Student: The target is an ArsR family transcriptional regulator from Pseudomonadota: MMLDRIDIEIIRLLQNNGRLSNKQIAAEVGLAPSSVHERMKRLRENGVLTGTHAEVDLASLGIGLEALFMIELAKHGRSTVDRFMDDMLEIPEVRSAHLITGRYDLVIHVVVHDTRHLKNLALDQFTNRPGVTRIETSIIYDTRVNHQLPDLRNRTPQ

The starting minibinder is: GKEEDEKLAREFLELMELKVAEFRILARQVRESNGGDPDSEKELKELRDDYVRQLESARLVGLRRLPDNPELAARVSAAYKEKVEKIKSS

Backbone model:
């Protein structure tokens, strides 16, 4: 799929504000709203725009802490790791699970009410699981997010 | 402020407690799986060293985030020393 400059600008605008209308986008990029509509349809159909999600205030849901679990697993096959990953995502407190290279095999992002909840979650759902040989729990004290992805298709090194 | 610093210190103390609990569970698993094998003693030593390092990291981060509160910094350091001793004696 080939993305032109207008497609990239539409993506950038939507990454900053996913509630923009076709009319609002059209005004920003200098096109008719129908032209934006057709571009949006193509971006969705081609899998470039994969979805939209609400941003929710964590404190409003009683979430007082975020943490990362870095997990080392005993040596085993790929199907065992895939199953472990799938099991992690069924835990309500888990926000994402990452299979990584390095000293640890997995990084799991969780949300909890407080440190007591974090302790119970870590021990009951992670440390006691068969196959876990090490776990490092790190509390996230600050999170900053850049919602806009860079266009790296034609990156030139400096 | 003072109230936020006390909450932060408490969170580091609870984090250190969690690390000791994690160590105890994993150490028990090593002992039960390997049953006195020479490899289990090496694995236990590596686990102790890893959890001491994790406790030291928690102490350093805690001290960095409590720069102007020597009483709370002392509490964090004292908890570190206590928890390290628990790891080494386990």
């Amino acid at each position: 799929m080939m993305l032109d400059r207008i497609d990239i600008e539409i993506i950038r605008l939507l990454q900053n504000n996913g509630r923009l209308s076709n009319k609002q986008i059209a005004a920003e990029v200098g096109l008719a709203p129908s032209s934006v509509h057709e571009r949006m349809k193509r971006l969705r159909e081609n899998g470039v725009l994969t979805g939209t999600h609400a941003e929710v205030d964590l404190a409003s849901l009683g979430i007082g802490l975020e943490a990362l679990f870095m997990i080392e697993l005993a040596k085993h096959g790929r199907s065992t790791v895939d199953r472990f990953m799938d099991d992690m995502l069924e835990i309500p407190e888990v926000r994402s699970a990452h299979l990584i290279t390095g000293r640890y095999d997995l990084v799991i992002h969780v949300v909890v009410h407080d440190t007591r909840h974090l302790k119970n979650l870590a021990l009951d759902q992670f440390t006691n699981r068969p196959g876990v040989t090490r776990i490092e729990t790190s509390i996230i004290y600050d999170t900053r997010v850049n919602h806009q992805l860079p266009d790296l298709r034609n990156r030139t090194p400096q | 402020g003072k109230e936020e610093d006390e909450k932060l210190a408490r969170e580091f103390l609870e984090l250190m407690e969690l690390k000791v609990a994690e160590f105890r569970i994993l150490a028990r698993q090593v002992r039960e799986s390997n049953g006195g094998d020479p490899d289990s003693e090496k694995e236990l030593k590596e686990l102790r060293d890893d959890y001491v390092r994790q406790l030291e990291s928690a102490r350093l981060v805690g001290l960095r985030r409590l720069p102007d509160n020597p009483e709370l910094a002392a509490r964090v350091s004292a908890a570190y020393k206590e928890k390290v001793e628990k790891i080494k004696s386990s």

Tutor: Every structure and outcome here is a prediction, with no binding measurement behind it.

Student: How does the L15K mutant stack up against the starting design, our first template?

Tutor: Behind it in predicted binding. Leu15, in the binder's first helix, rests against target Thr137. With lysine there is no reliable pose, perhaps because a charge suits this spot poorly.

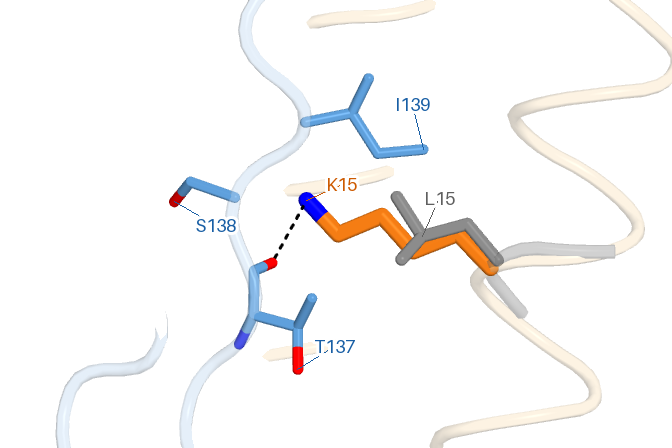
L15K near target Thr137, Ser138 and Ile139, with the old side chain gray, the new one orange and target residues blue. These views use one predicted model apiece and draw its polar contacts as dashes; the text follows the consensus of the predictions, so the two can differ.

Student: Would swapping the template for F12V improve binding?

Tutor: No, it is predicted to be a lateral move. Binder Phe12 lies against target Tyr141, which the smaller valine only grazes, so that ring contact seems dispensable. We keep Phe12.

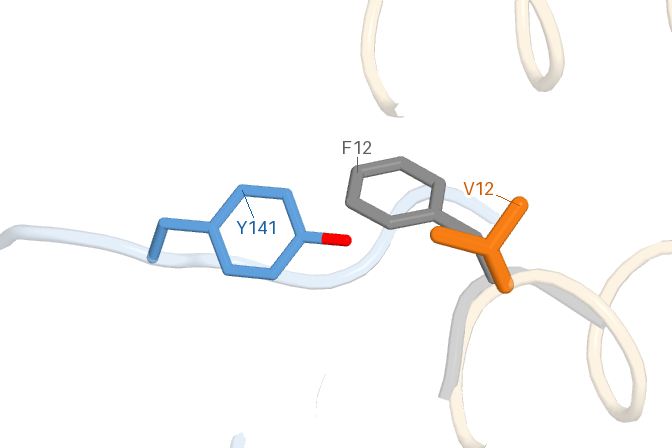
F12V beside target Tyr141.

Student: Does A21V weaken or strengthen the association?

Tutor: It weakens it greatly in the prediction. Binder Ala21 sits against Leu123 on a target helix, and the mutant has no dependable pose. There may be no room for valine's two extra methyl groups.

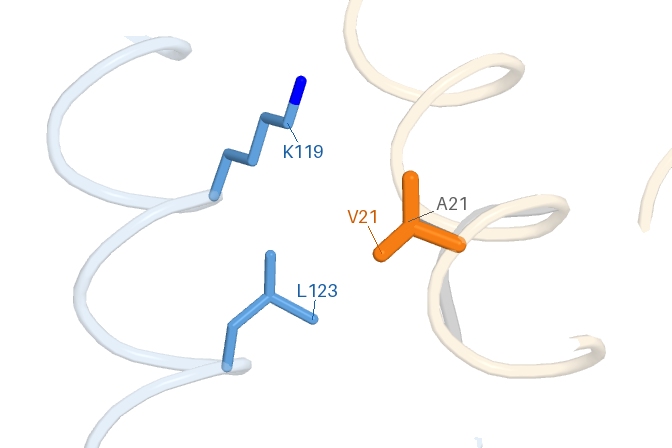
A21V near target Lys119 and Leu123.

Student: True or false: E17W with D50Y would cost some binding.

Tutor: True, a loss is predicted. Binder Glu17 and Asp50 form salt bridges with target Lys119 and Arg134, respectively. Trp17 instead lies against Lys119 and Leu123, while Tyr50 touches Arg134 and hydrogen-bonds to target Tyr104. Binder Glu14 takes up a salt bridge with Lys119. The new contacts may not repay the lost charge pairs, but neither mutation can be blamed alone.

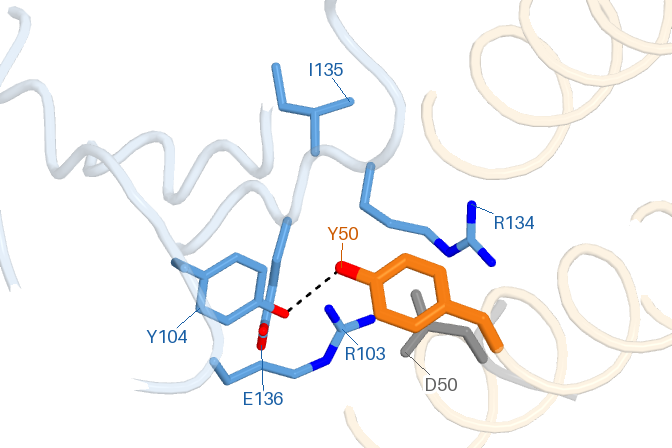
D50Y near target Arg103, Tyr104, Arg134 and Glu136.

Student: What is the outcome of E11K with Q54R?

Tutor: A large predicted reduction. Binder Glu11 touches target Thr115. Gln54, in the binder's second helix, hydrogen-bonds to the backbone of target Ile135 and leans on Glu136. The mutant cannot be placed with confidence, and the two mutations' effects are inseparable here.

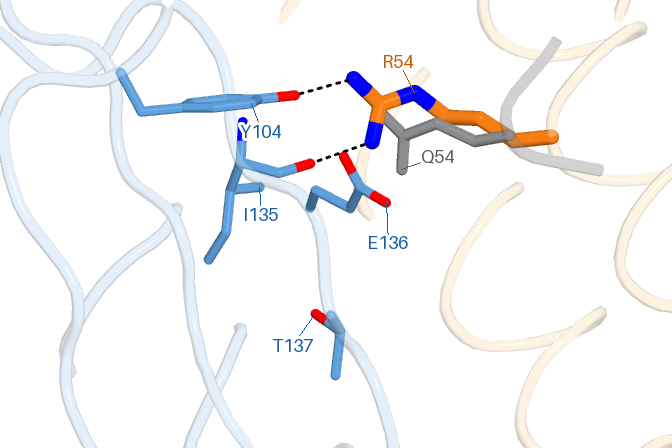
Q54R near target Tyr104, Ile135, Glu136 and Thr137.

Student: Does L18R reduce binding?

Tutor: Yes, sharply, by prediction. Binder Leu18 nestles among target Lys119, Ala122, Leu123 and Thr137, between a helix and a strand. Arginine yields no trustworthy pose, plausibly because it forces a bulky charge into a largely nonpolar pocket.

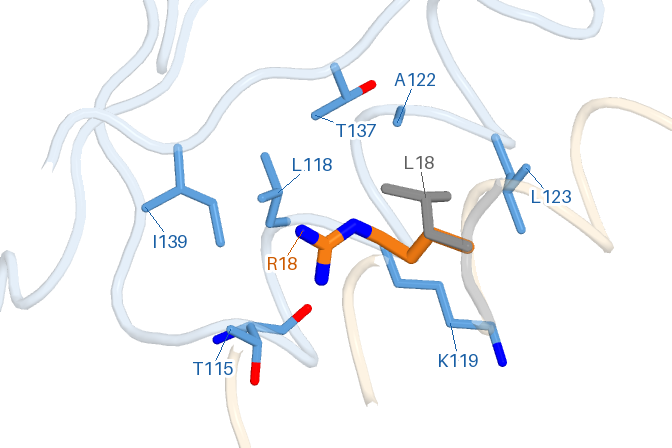
L18R laid onto the earlier design's pose, near target Lys119, Ala122, Leu123 and Thr137.

Student: How does Q54K compare with the template?

Tutor: Its predicted binding falls far behind. Glutamine's contacts with target Ile135 and Glu136 give way to an uncertain pose. Both mutants with a positive residue here fare badly, suggesting that a neutral amide fits this strand better, despite the nearby acidic Glu136.

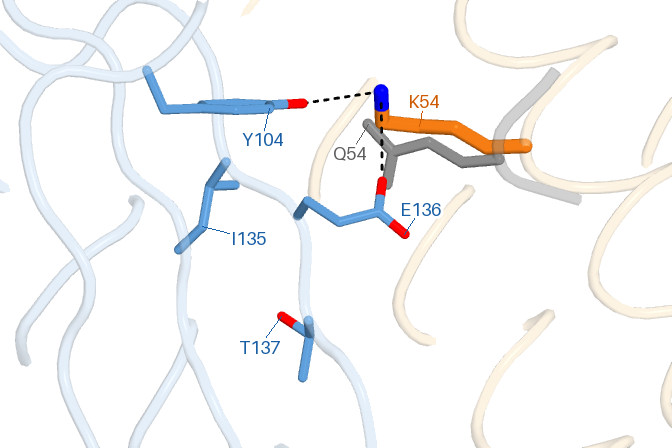
Q54K near target Tyr104, Ile135, Glu136 and Thr137.

Student: Would adopting E14D improve things?

Tutor: No, a setback is predicted. Aspartate is one carbon shorter, yet it touches and hydrogen-bonds to target Thr115 just as glutamate does. The contacts don't explain the loss.

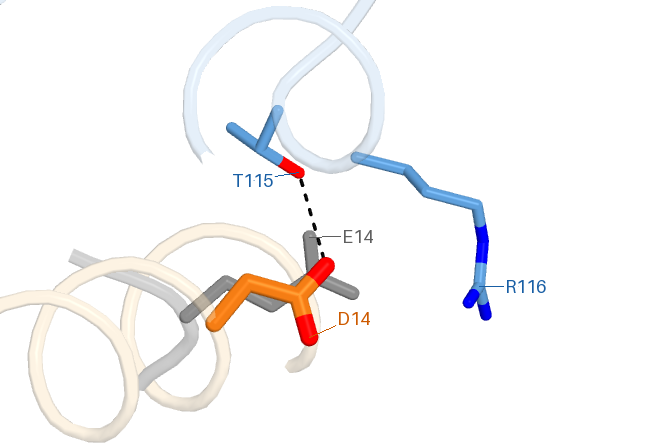
E14D near target Thr115 and Arg116.

Student: Does L26M strengthen or weaken the association?

Tutor: The prediction is that it weakens it. Binder Leu26 covers target Thr127, Val132, Thr133 and Arg134. Methionine keeps all but Arg134, and binder Gln54 loses its backbone hydrogen bond. Branched leucine may fill this surface better.

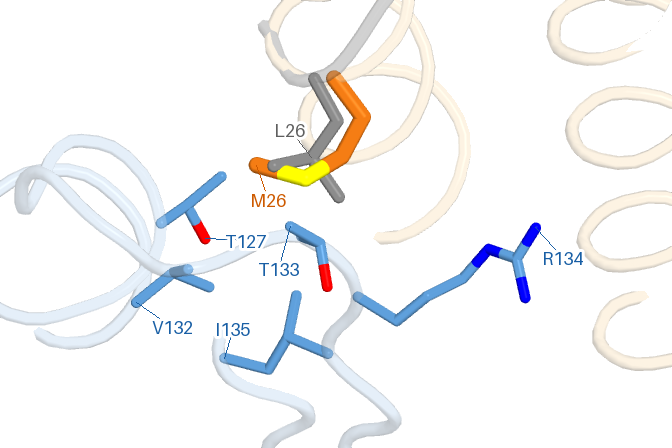
L26M near target Thr127, Val132, Thr133 and Arg134.

Student: True or false: E22Q would sacrifice some binding.

Tutor: False, it gains predicted binding and becomes the template. Binder Glu22 sits against target Thr127 and Ile135 and hydrogen-bonds to Thr137. Glutamine keeps the packing but bonds to Thr127 instead. A neutral amide is probably easier to bury than a carboxylate. Binder Gln54 loses its backbone bond here too, so that bond seems not to be essential.

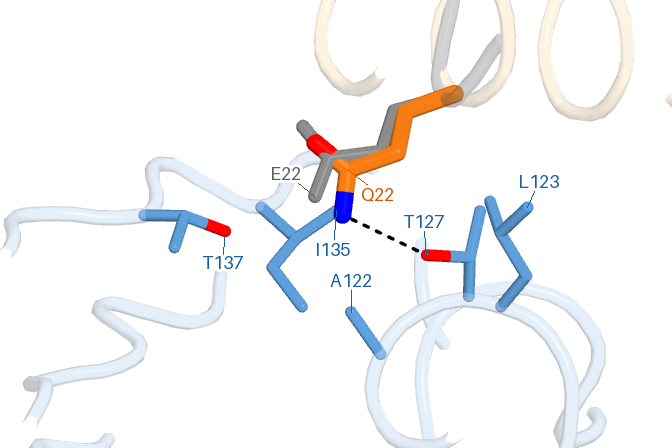
E22Q near target Thr127, Ile135 and Thr137.

Student: What comes of E14Y with R65W?

Tutor: A steep drop in predicted binding. Binder Tyr14 touches target Thr115 as glutamate did, and Trp65 lies against target Tyr141 as arginine did. The rings find no new partners, but the contacts neither explain so large a loss nor single out either mutation.

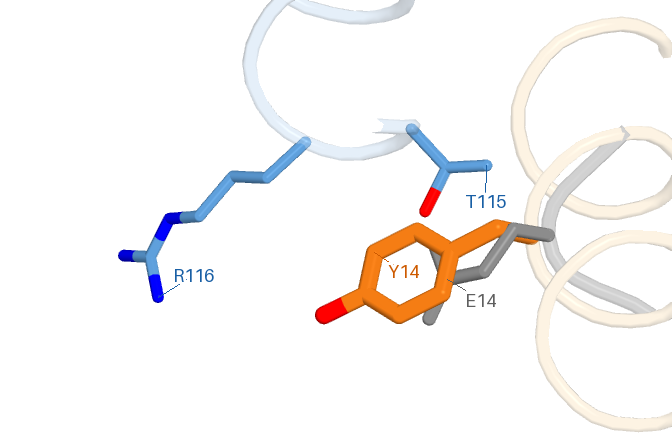
E14Y near target Thr115 and Arg116.

Student: Does Q29K reduce binding?

Tutor: No, it increases predicted binding, so it joins E22Q in the template. Binder Gln29 only brushes target Thr127, Asn128 and Val132. Lysine hydrogen-bonds to the backbone of Thr127, Arg129 and Val132, where a helix runs into a loop. Its positive tip likely suits the carbonyl oxygens exposed there.

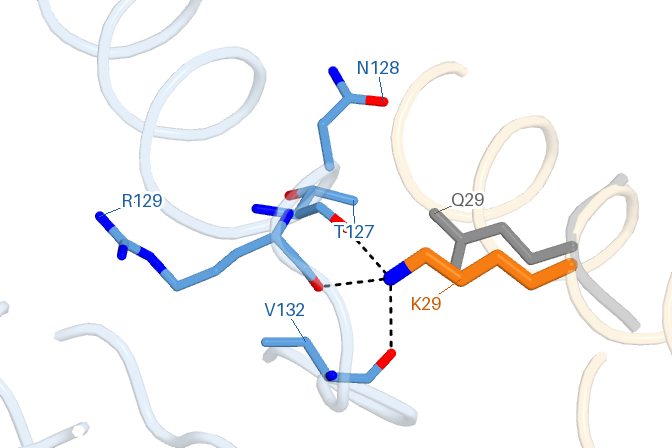
Q29K near target Thr127, Asn128, Arg129 and Val132.

Student: Where does E14P stand against the template?

Tutor: Far behind in predicted binding. Proline still touches target Thr115, but binder Glu11 loses that contact, and Leu8 and Phe12 come away from target Tyr141. Proline lacks the backbone NH a helix needs, so it probably distorts this end of the first helix.

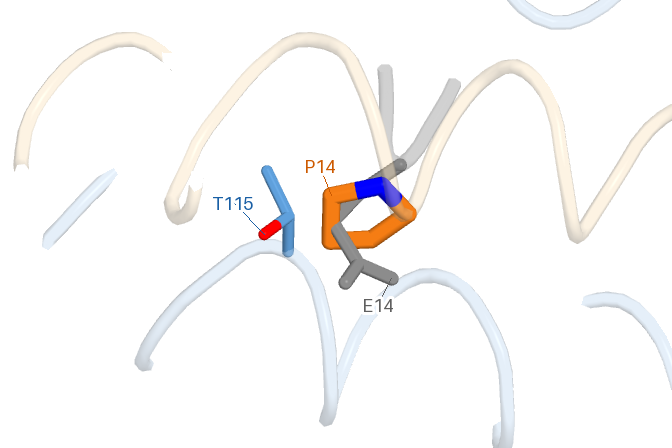
E14P beside target Thr115.

Student: Would E14D with Y51F improve on the template?

Tutor: Yes, an improvement is predicted, and both are carried forward. Asp14 adds a hydrogen bond to target Thr115, which Glu14 only touches in this template. Phe51 lacks the hydroxyl that bonded to target Ile135's backbone and now scarcely meets that residue, while binder Leu26 gains contact with target Val132. E14D alone was unfavorable on the earlier template, and Y51F never appears alone, so the credit stays with the pair.

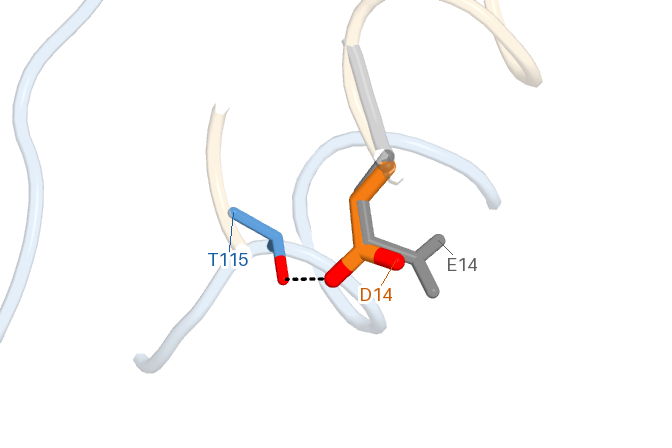
E14D beside target Thr115.

Student: Does L15F weaken or strengthen the association?

Tutor: It is predicted to weaken it severely. Phenylalanine keeps leucine's contacts with target Thr137 and Ile139, and binder Val61 reaches target Tyr141. However, binder Leu8 leaves Tyr141, and Asp14 loses its packing against Thr115. The larger ring may nudge the helix out of place.

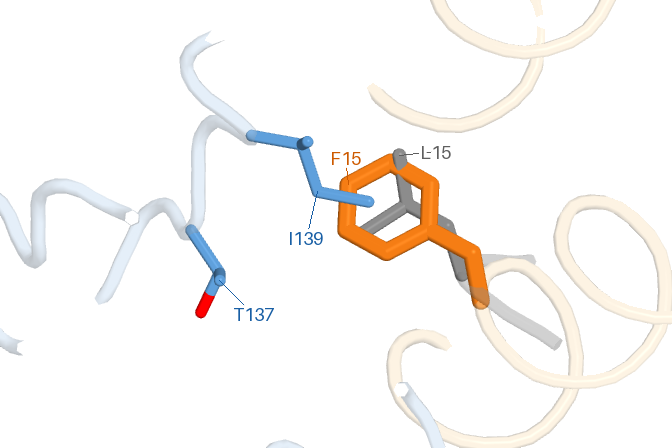
L15F near target Thr137 and Ile139.

Student: Which design is best overall?

Tutor: The one carrying E14D, E22Q, Q29K and Y51F, which has a confidently modelled interface and far better predicted binding than the start: GKEEDEKLAREFLDLMELKVAQFRILARKVRESNGGDPDSEKELKELRDDFVRQLESARLVGLRRLPDNPELAARVSAAYKEKVEKIKSS

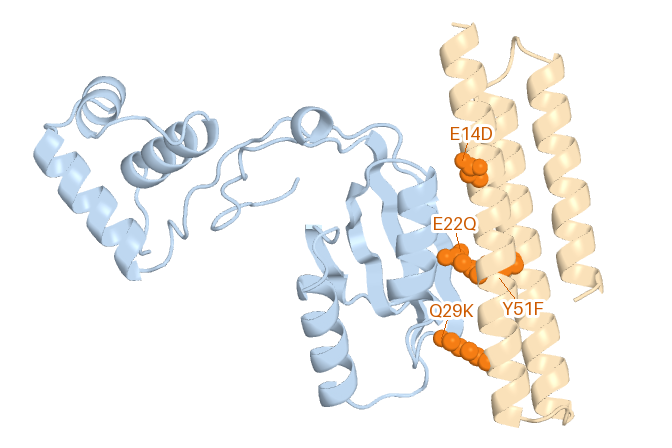
The final complex, with the target pale blue, the binder pale orange and side chains that differ from the start as orange spheres.

Student: What does this target want from a binder?

Tutor: The predictions favor a helix with closely fitted nonpolar side chains: leucine at binder positions 15, 18 and 26, facing the target from Ile139 across Leu123 to Val132, and small alanine at 21 against Leu123. Around these, they favor neutral glutamine at 22 by target Thr127 and Thr137, lysine at 29 to reach the loop backbone, and glutamine at 54 beside Ile135 and Glu136. Aspartate at 14 is supported only together with phenylalanine at 51, while position 12 tolerates valine.

They disfavor positive charge at 15, 18 or 54, extra bulk at 15 or 21, methionine at 26 and proline at 14. Replacing pairs of charged residues with aromatics, at 17 and 50 or at 14 and 65, also lowers predicted binding.